# Substitutions at the interface of an antibody Fv with a (2Fe-2S)-binding protein

The surface covered by the antibody is a patchwork of short helices and loops on a (2Fe-2S)-binding protein from Pseudomonadota. It includes a cysteine-bearing loop, exposed aliphatic and tryptophan side chains, and several charged residues, most of them lysines.

Target sequence: MPIVTFHKNGQTYRDEVAPKSNLVVRAGIKAYPYPHLQYQCGMGKCATCATRVLSGAEHLPPPNWKEKKQLGERLDQGWRLTCQLWIEHDIELQQD

Starting Fv: VH: QITLKESGPTLVKPTQTLTLTCTFSGFSLDERDVWASWIRQPPGKALEWLASIFPNDDKLYNPSLKSRLTVTKDTSKNQVVLTMTNMDPVDTATYYCARTRVSLMDYWGQGTLVTVSS VL: DIQMTQSPSSLSTSVGDRVTITCRASQDIDDDVAWYQQKPGKAPKLLIYDATSLYSGVASRFSGSGSGTDFTFTISSLQPEDVATYFCQQGLLFRYTFGQGTKLEIK

Predicted starting complex, target first:
């Protein structure tokens, strides 16, 4: 079971999620990381769900075209669209 | 070739529970950005989304019907199952399963008409 | 939930004519609109996604436009095989809603 560590506003939230979990879908059904993860569209058409991947990025697929469009150079700084991530390994995320 | 096919009873009496099975081929529900949805269409009326089941087994239901719906999957059998309780004549519709990707449904089953009548 | 209001409910026109169908969302959905064709007794067929993108294998006479709340589906030159019901769909936050449909007929 992947462990997700989520940092927001100086707080750290940690829980296990099932493999292939999408944290925006989970927040929508009021599961971890609800209510702390900020999101809006859920489909890669905005950057509201953007998080910086502090660890575990080596297990993520390359950014898709929606992430390239919305994030641009922030991809080089470790940002991803959380709504586009299907988590299979331990990961550490930060959203300001 | 991607296909989906709905199966189950075509006639149900009021108050009974409907169970429908979607059998699919040409793709896997283990894929990370592909999932399954159930949609219905009463004769001559608009499509209504019922439920989705995600790769991690998370489920999302139409809020107006949530108390009556259960969706499950069996990845080893390439099947998704919808259960809808307390059927009523207004639930008479063609029921579809569809492959869903984010904001669209790109492959649909042929549908099965379910009639609810005493 | 987000309502999709489609107009007109039905349309009768001639082969070769330009067909325009509109869809209005009850709130801003950016470009999260798909358009489907449904022939009698058949499952829906995806034509347009993300408001303007043509799905693979779909004829170029079909197009879509709009963003925010107002969306338009167009057939540039109506063909006999285009007789069907057309409807829009939004999927914001994975909660799908559909327009009521536009029945298209040839005079």
């Amino acid at each position: 079971m992947p462990i997700v560590t989520f940092h927001k506003n100086g707080q750290t939230y940690r829980d296990e999620v099932a493999p292939k979990s999408n944290l925006v879908v989970r927040a929508g059904i009021k599961a971890y990381p609800y209510p702390h993860l900020q999101y809006q569209c859920g489909m890669g058409k905005c950057a509201t769900c953007a998080t910086r991947v502090l660890s575990g990025a080596e297990h993520l697929p390359p950014p898709n075209w929606k992430e390239k469009k919305q994030l641009g150079e922030r991809l080089d700084q470790g940002w991803r669209l959380t709504c586009q991530l299907w988590i299979e390994h331990d990961i550490e995320l930060q959203q300001d | 070739q991607i296909t989906l096919k709905e199966s189950g009873p075509t006639l149900v009496k009021p108050t009974q529970t409907l169970t429908l099975t979607c059998t699919f081929s040409g793709f896997s529900l283990d894929e990370r950005d592909v999932w399954a949805s159930w949609i219905r269409q009463p004769p001559g009326k608009a499509l209504e989304w019922l439920a989705s089941i995600f790769p991690n087994d998370d489920k999302l239901y139409n809020p107006s019907l949530k108390s009556r719906l259960t969706v499950t999957k069996d990845t080893s059998k390439n099947q998704v199952v919808l259960t809808m309780t307390n059927m009523d004549p207004v639930d008479t519709a063609t029921y579809y399963c569809a492959r869903t990707r984010v904001s669209l449904m790109d492959y649909w089953g042929q549908g099965t008409l379910v009639t609810v009548s005493s | 939930d987000i309502q999709m209001t489609q107009s007109p409910s039905s349309l009768s026109t001639s082969v070769g004519d330009r067909v325009t169908i509109t869809c209005r969302a009850s709130q801003d959905i950016d470009d999260d609109v798909a358009w489907y064709q449904q022939k009698p007794g058949k499952a829906p067929k995806l034509l347009i996604y993300d408001a303007t993108s043509l799905y693979s294998g779909v004829a170029s006479r079909f197009s879509g436009s709009g963003s925010g709340t107002d969306f338009t589906f167009t057939i540039s030159s109506l063909q006999p095989e285009d007789v069907a019901t057309y409807f829009c769909q939004q999927g914001l936050l994975f909660r799908y809603t559909f327009g009521q449909g536009t029945k298209l007929e040839i005079k």

All structures and effects described here come from computation, not from experiment. Numbering is sequential along each chain and follows no antibody scheme. Binder residues are marked heavy or light, and unmarked residues belong to the target. Each round modifies the current lead, initially the starting Fv, and is judged against it.

## Round 1: heavy D58Q

Heavy D58, in CDR-H2, rests against target I29. Replacing it with glutamine is expected to lower affinity sharply, and the substitution is dropped. The variant has no reliably modelled binding mode, so contacts cannot show whether the lost charge or the added length is responsible.

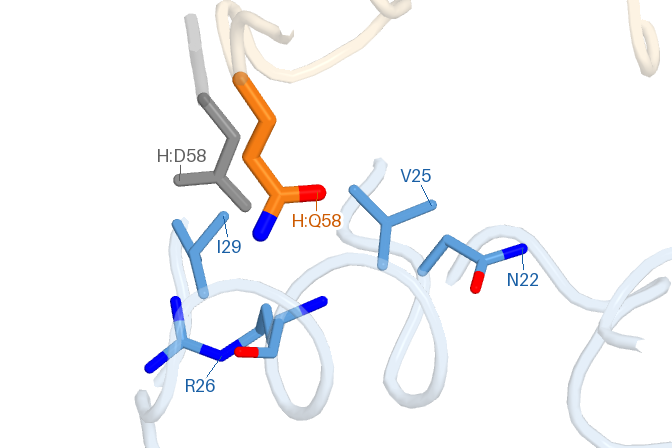
Heavy D58Q beside target V25, R26 and I29, with the old side chain gray, the new one orange and target residues blue. Only one of the repeated predictions is pictured each time, with dashes for its possible hydrogen bonds; a bond that most other predictions lack is treated as absent in the text.

## Round 2: heavy R32M+W35N+K59L and light F94N

In CDR-H1, heavy R32 and heavy W35 both lie against W86, and the arginine forms a salt bridge with E88. Heavy K59 grazes I29, while light F94, in CDR-L3, contacts V25.

The predicted effect on binding is strongly detrimental, and the current lead stands. No dependable complex emerges. Removing two aromatic rings and a salt bridge is plausibly costly, but the loss cannot be assigned to one substitution.

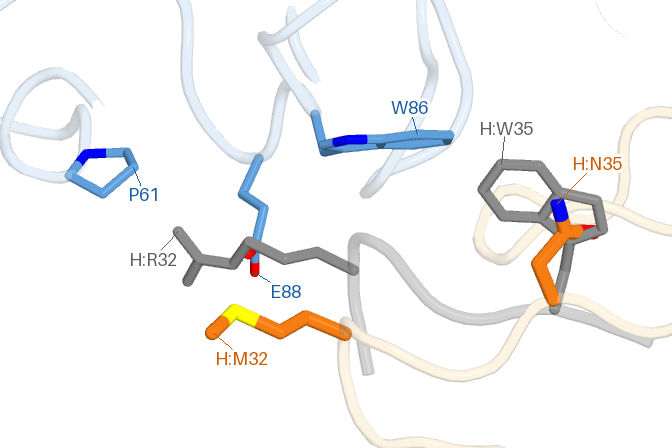
Heavy R32M+W35N, superposed on the earlier design's pose, near target P61, W86 and E88.

## Round 3: heavy D33G and light F94N

Glycine replaces heavy D33, a CDR-H1 contact of W86, and asparagine replaces light F94 against V25. In the prediction, the pair loses heavily to the current lead and is discarded. The variant cannot be placed on the target with confidence. Its overlap with round 2 casts suspicion on light F94N, although glycine could also loosen the heavy-chain loop.

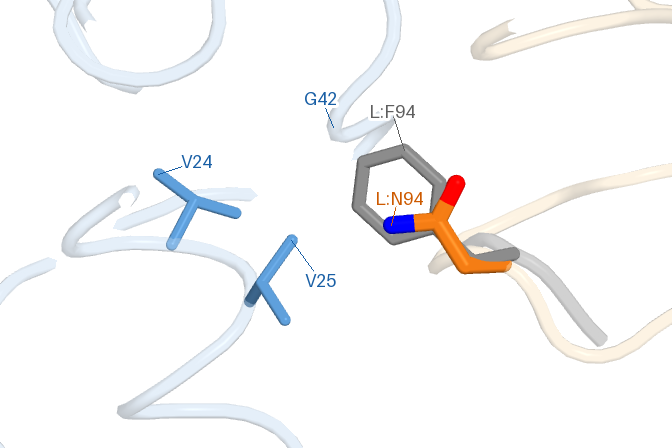
Light F94N beside target V24, V25 and G42.

## Round 4: heavy D33N

Heavy D33, against W86, now exchanges its carboxylate for an amide of similar size. The modelled binder is about as sticky toward the target as before, and the current lead is retained. The asparagine only brushes W86, and light D32 loses contact with M43. The charge at heavy position 33 therefore seems dispensable.

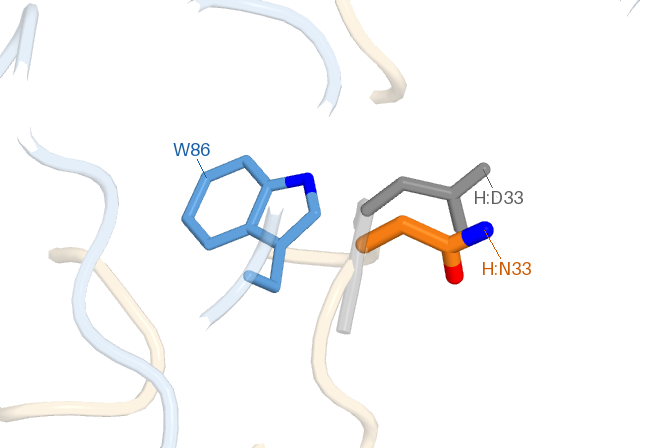
Heavy D33N beside target W86.

## Round 5: light D30H

Light D30, in CDR-L1, makes only glancing contact with K45. Histidine here is expected to raise affinity greatly, and the variant becomes the current lead.

The ring lies against K45, light D32 also reaches that lysine, and light F94 gains G42 and M43. An acid near a lysine is not necessarily well paired with it. Histidine may do more by offering a flat face to the lysine's long hydrocarbon stem, helping the light chain settle onto this loop.

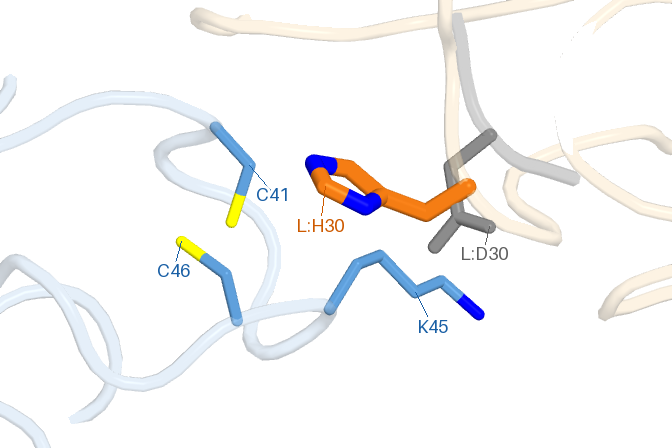
Light D30H with target C41, K45 and C46.

## Round 6: heavy N56S

Heavy N56, in CDR-H2, touches K20 and S21 and hydrogen-bonds to the latter. The computed effect of serine on binding is favorable, and it is carried forward. Serine keeps the S21 contact but gives up K20 and the hydrogen bond. A smaller residue may fit more easily, but the contacts do not explain the gain.

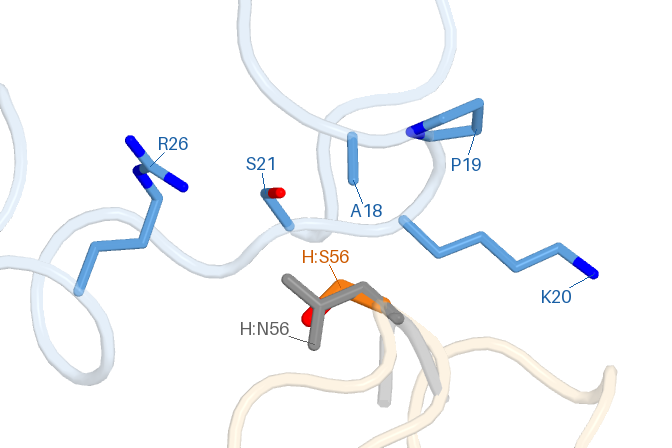
Heavy N56S beside the target segment A18 to S21 and target R26.

## Round 7: heavy V102I+S103G

In CDR-H3, heavy V102 sits against M43, and heavy S103 skims M43 and K66. The double substitution is predicted to beat the current lead on binding and takes its place.

Heavy I102 now contacts W65 and K66, with a backbone hydrogen bond to K66, while heavy G103 stays marginally in touch with M43. Heavy R32 gains packing against K20 and E88, and heavy P55 against W86. Glycine's flexibility may let the larger isoleucine reach the target helix, though neither substitution is tested alone.

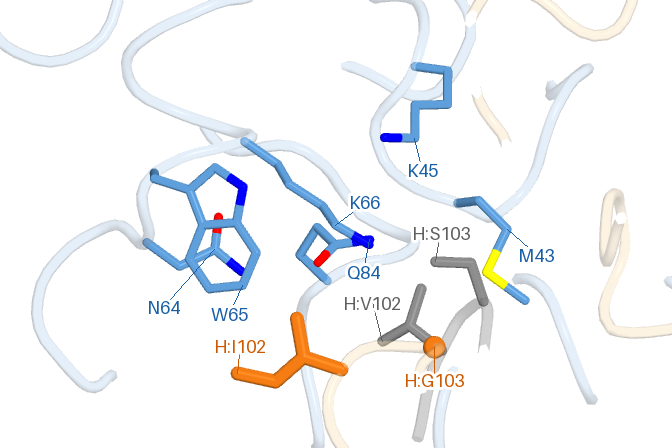
Heavy V102I+S103G among target M43, W65 and K66.

## Round 8: heavy R32S and light L92H

Heavy R32 now spans K20, P61, W86 and E88, retaining its salt bridge to the glutamate. Light L92, in CDR-L3, covers C41 and M43. Together the substitutions are expected to reduce affinity substantially, and they are set aside.

The serine keeps only W86 and the histidine only C41. Heavy D30 loses a salt bridge to K20, heavy P55 leaves W86, and heavy I102 trades W65 for M43 and W86. Both substituted sites lose contacts, so either could contribute.

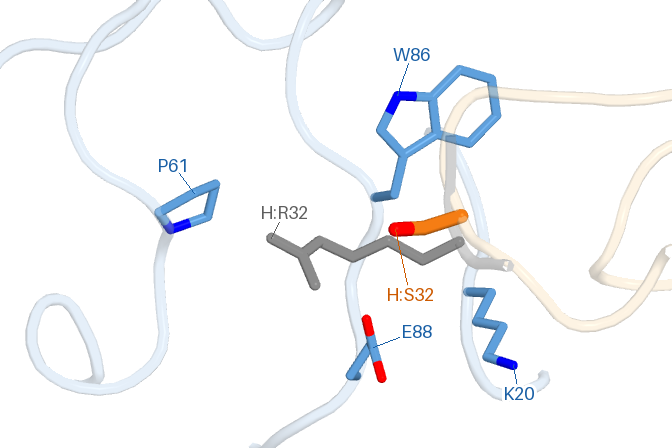
Heavy R32S with target K20, P61, W86 and E88.

## Round 9: light L92H

Light L92, against C41 and M43, is now changed alone. The modelled effect on binding is severely detrimental, so the current lead keeps its leucine.

Histidine retains C41 and hydrogen-bonds to the Q40 backbone but releases M43, which heavy I102 picks up. The salt bridge from heavy D30 to K20 disappears, as does the packing of heavy R32 against K20 and E88. In this background, a new polar bond apparently cannot repay the lost contacts. This substitution could account for round 8, leaving the cost of heavy R32S unknown.

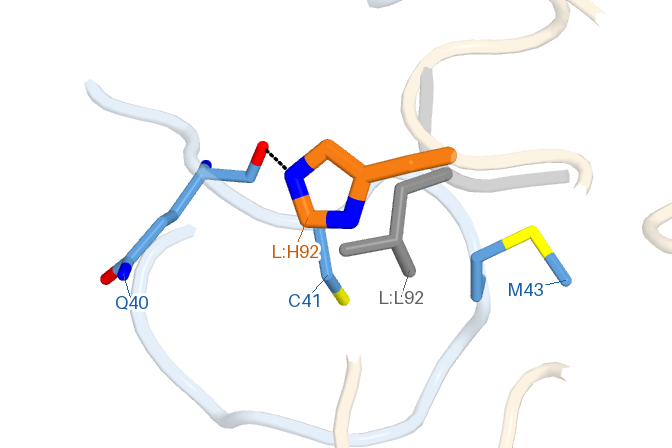
Light L92H with target Q40, C41 and M43.

## Round 10: heavy L60F and light D31G+D32Y+L93I

Heavy L60 scarcely reaches I29. Light D31 forms salt bridges with K45 and K69, and light D32 contacts M43 and K45. Light L93 lies along Y39, Q40 and C41, sharing a main-chain hydrogen bond with the cysteine.

The set is predicted to lose to the current lead by a wide margin and is not kept. No trustworthy pose is obtained. Removing two acids near lysines could be responsible, as could a β-branched residue at the backbone pairing, but these remain conjectures.

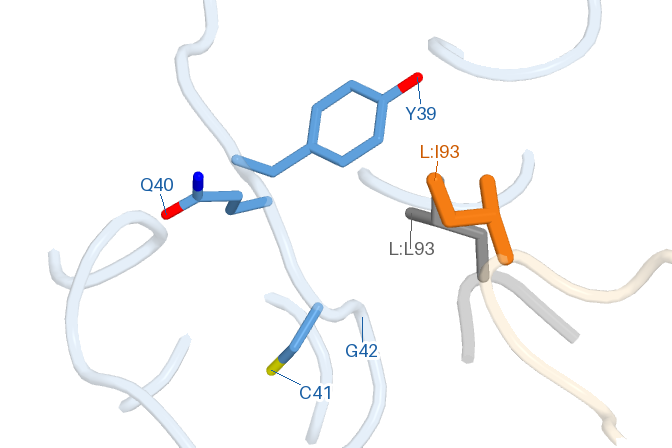
Light L93I along the target segment Y39 to G42.

## Round 11: heavy R101H+M105L and light D31S+L92H

Heavy R101 and heavy M105, in CDR-H3, have no persistent target contact. Light D31 pairs with K45 and K69, and light L92 covers C41 and M43. The four substitutions render the modelled binder stickier toward the target, and all enter the current lead.

The new heavy residues still make no lasting contact, light S31 only grazes the lysines, and light H92 keeps C41. The heavy-chain losses of round 9 recur. However, light D50 gains W65 and a salt bridge to K69, and light H30 reaches C46.

Light L92H, unfavorable alone, is thus accommodated in this company. Its partners may reshape the loops or reduce repulsion from the target's lysines by removing an arginine, but no single one can be credited.

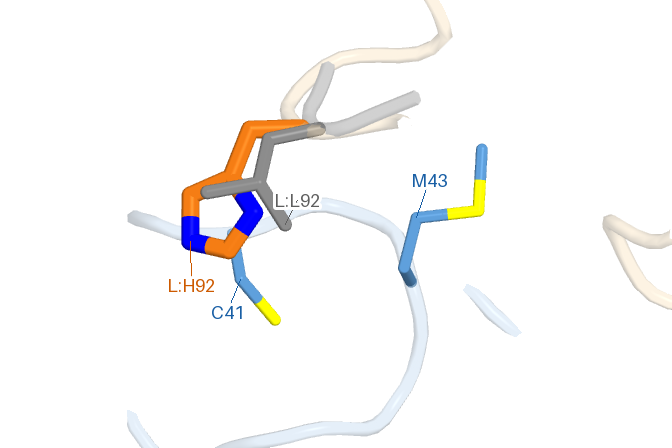
Light L92H beside target C41 and M43.

## Round 12: light D50Y

Light D50, in CDR-L2, now forms salt bridges with K45 and K69 and touches W65. Tyrosine is expected to lower affinity markedly and is not adopted.

The ring contacts K45, W65 and K66, and the residue hydrogen-bonds to K66, but both salt bridges vanish. Despite some gains elsewhere, light Y49 also loses W65 and light Y96 loses M43. Added packing seems a poor replacement for charge pairing here.

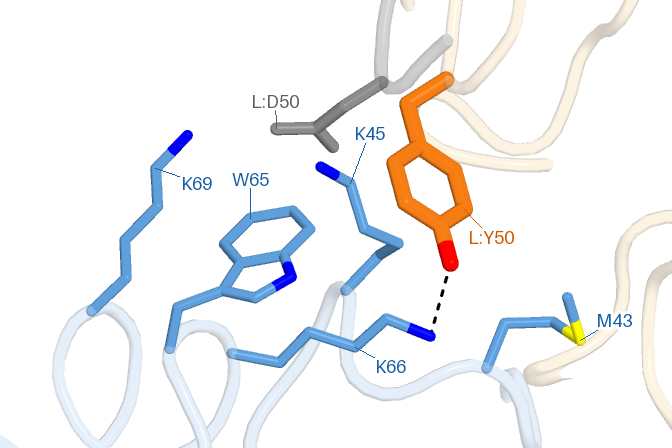
Light D50Y among target K45, W65, K66 and K69.

## Round 13: heavy R32I+S56T and light H30S+G91A

Heavy R32 contacts P61 and W86 and pairs with E88, while heavy S56 touches S21. Light H30 lies against K45 and C46, and light G91 brushes C41 and M43. The combined effect on predicted binding is strongly unfavorable, leaving the current lead unchanged.

Heavy I32 contacts K20, W86 and E88, heavy T56 adds K20, and light A91 meets M43 and makes a backbone hydrogen bond to K45. Yet light S30 hardly reaches K45, the E88 salt bridge is gone, and light D50 no longer pairs with K45. These losses probably outweigh the new contacts, although their shares are unresolved.

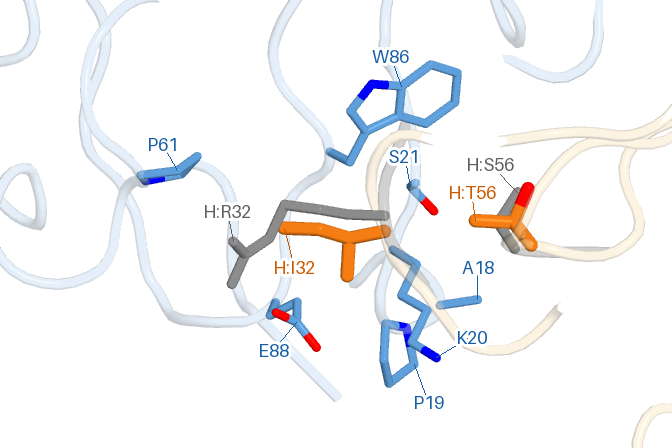
Heavy R32I+S56T with target K20, S21, P61, W86 and E88.

## Round 14: heavy F54G+S56A+D58N and light F94T

Heavy F54, in CDR-H2, spans V25 and W86, and light F94 covers V24, V25, G42 and M43. Heavy S56 contacts S21, while heavy D58 lies at the fringe of S21, V25, R26 and I29.

The variant falls far behind the current lead in computed binding and is discarded. Its placement on the target is uncertain. Stripping both rings from the hydrophobic patch around V25 is a plausible cause, but is not separated from the other changes.

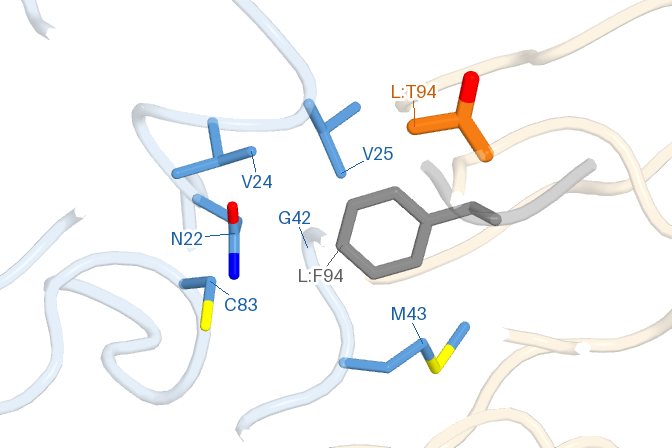
Light F94T, superposed on the earlier design's pose, near target V24, V25, G42 and M43.

## Round 15: heavy D58Q

Glutamine is tried again, now that heavy D58 only skirts S21, V25, R26 and I29. It renders the modelled binder less sticky toward the target, and aspartate stays. Heavy Q58 makes closer contact with V25 and R26, to no net benefit. Both tests of this substitution would fit a loose attraction between the acid and R26, although no salt bridge is seen.

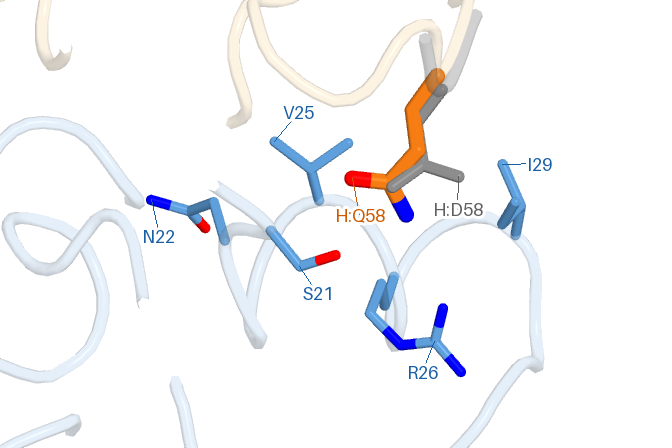
Heavy D58Q with target S21, V25, R26 and I29.

## Round 16: light D50V

Valine replaces light D50, the partner of K45, K69 and W65. This is expected to weaken affinity greatly, and the current lead stands. Valine retains only W65, while heavy I102 loses packing against K66, light H30 against C46 and light Y96 against M43. Since small and large uncharged replacements both fare badly, the carboxylate is probably what matters.

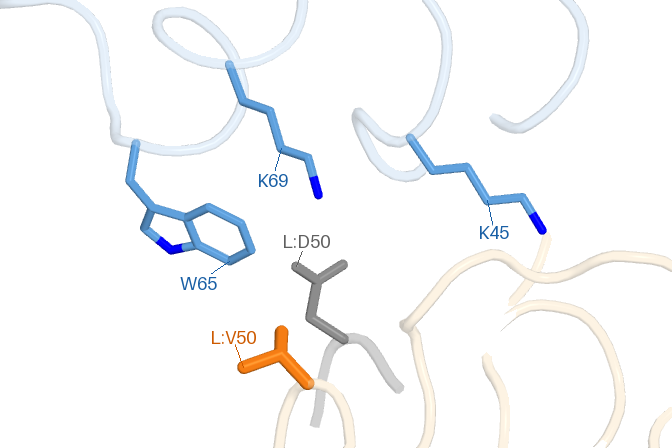
Light D50V with target K45, W65 and K69.

## Heavy N56S+R101H+V102I+S103G+M105L and light D30H+D31S+L92H

The best design overall is the lead from round 11, which also carries the substitutions of rounds 5, 6 and 7. It is predicted to bind far better than the starting Fv, and its interface is modelled with confidence.

Final Fv: VH: QITLKESGPTLVKPTQTLTLTCTFSGFSLDERDVWASWIRQPPGKALEWLASIFPSDDKLYNPSLKSRLTVTKDTSKNQVVLTMTNMDPVDTATYYCARTHIGLLDYWGQGTLVTVSS VL: DIQMTQSPSSLSTSVGDRVTITCRASQDIHSDVAWYQQKPGKAPKLLIYDATSLYSGVASRFSGSGSGTDFTFTISSLQPEDVATYFCQQGHLFRYTFGQGTKLEIK

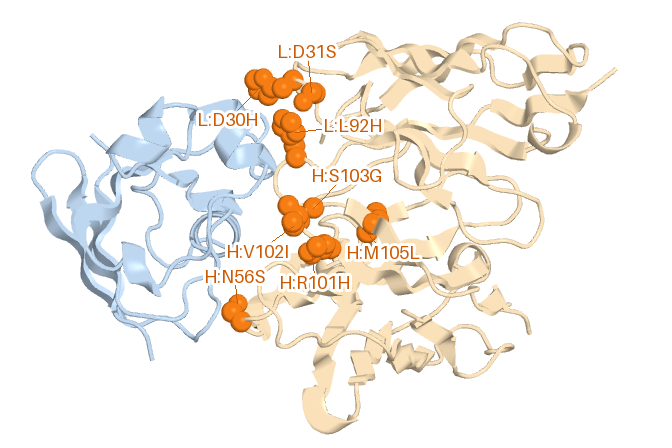
The whole final complex, with the target pale blue, the binder pale orange and side chains that differ from the start as orange spheres.

## What the target asks of a binder

The predictions most clearly favor an acid at light position 50, paired with K45 and K69, and histidine over aspartate at light position 30, against K45 and C46. Single substitutions also support a small serine at heavy position 56 and aspartate over glutamine at heavy position 58, whereas heavy position 33 tolerates an amide. Heavy I102 and heavy G103 are favored as a pair, with the isoleucine against K66.

Support for the remaining positions comes from modelled contacts and combined substitutions, and is less direct. It favors aromatic rings at heavy W35, heavy F54 and light F94 over the surface formed by W86, V25 and M43. It also favors keeping heavy R32 opposite E88, and light L93 bonded to the C41 backbone.

The predictions argue against trading the salt bridges of light D50 for packing, and against replacing the aromatic residues with small or polar ones. Light L92H is best avoided on its own, since it is accepted only alongside heavy R101H+M105L and light D31S.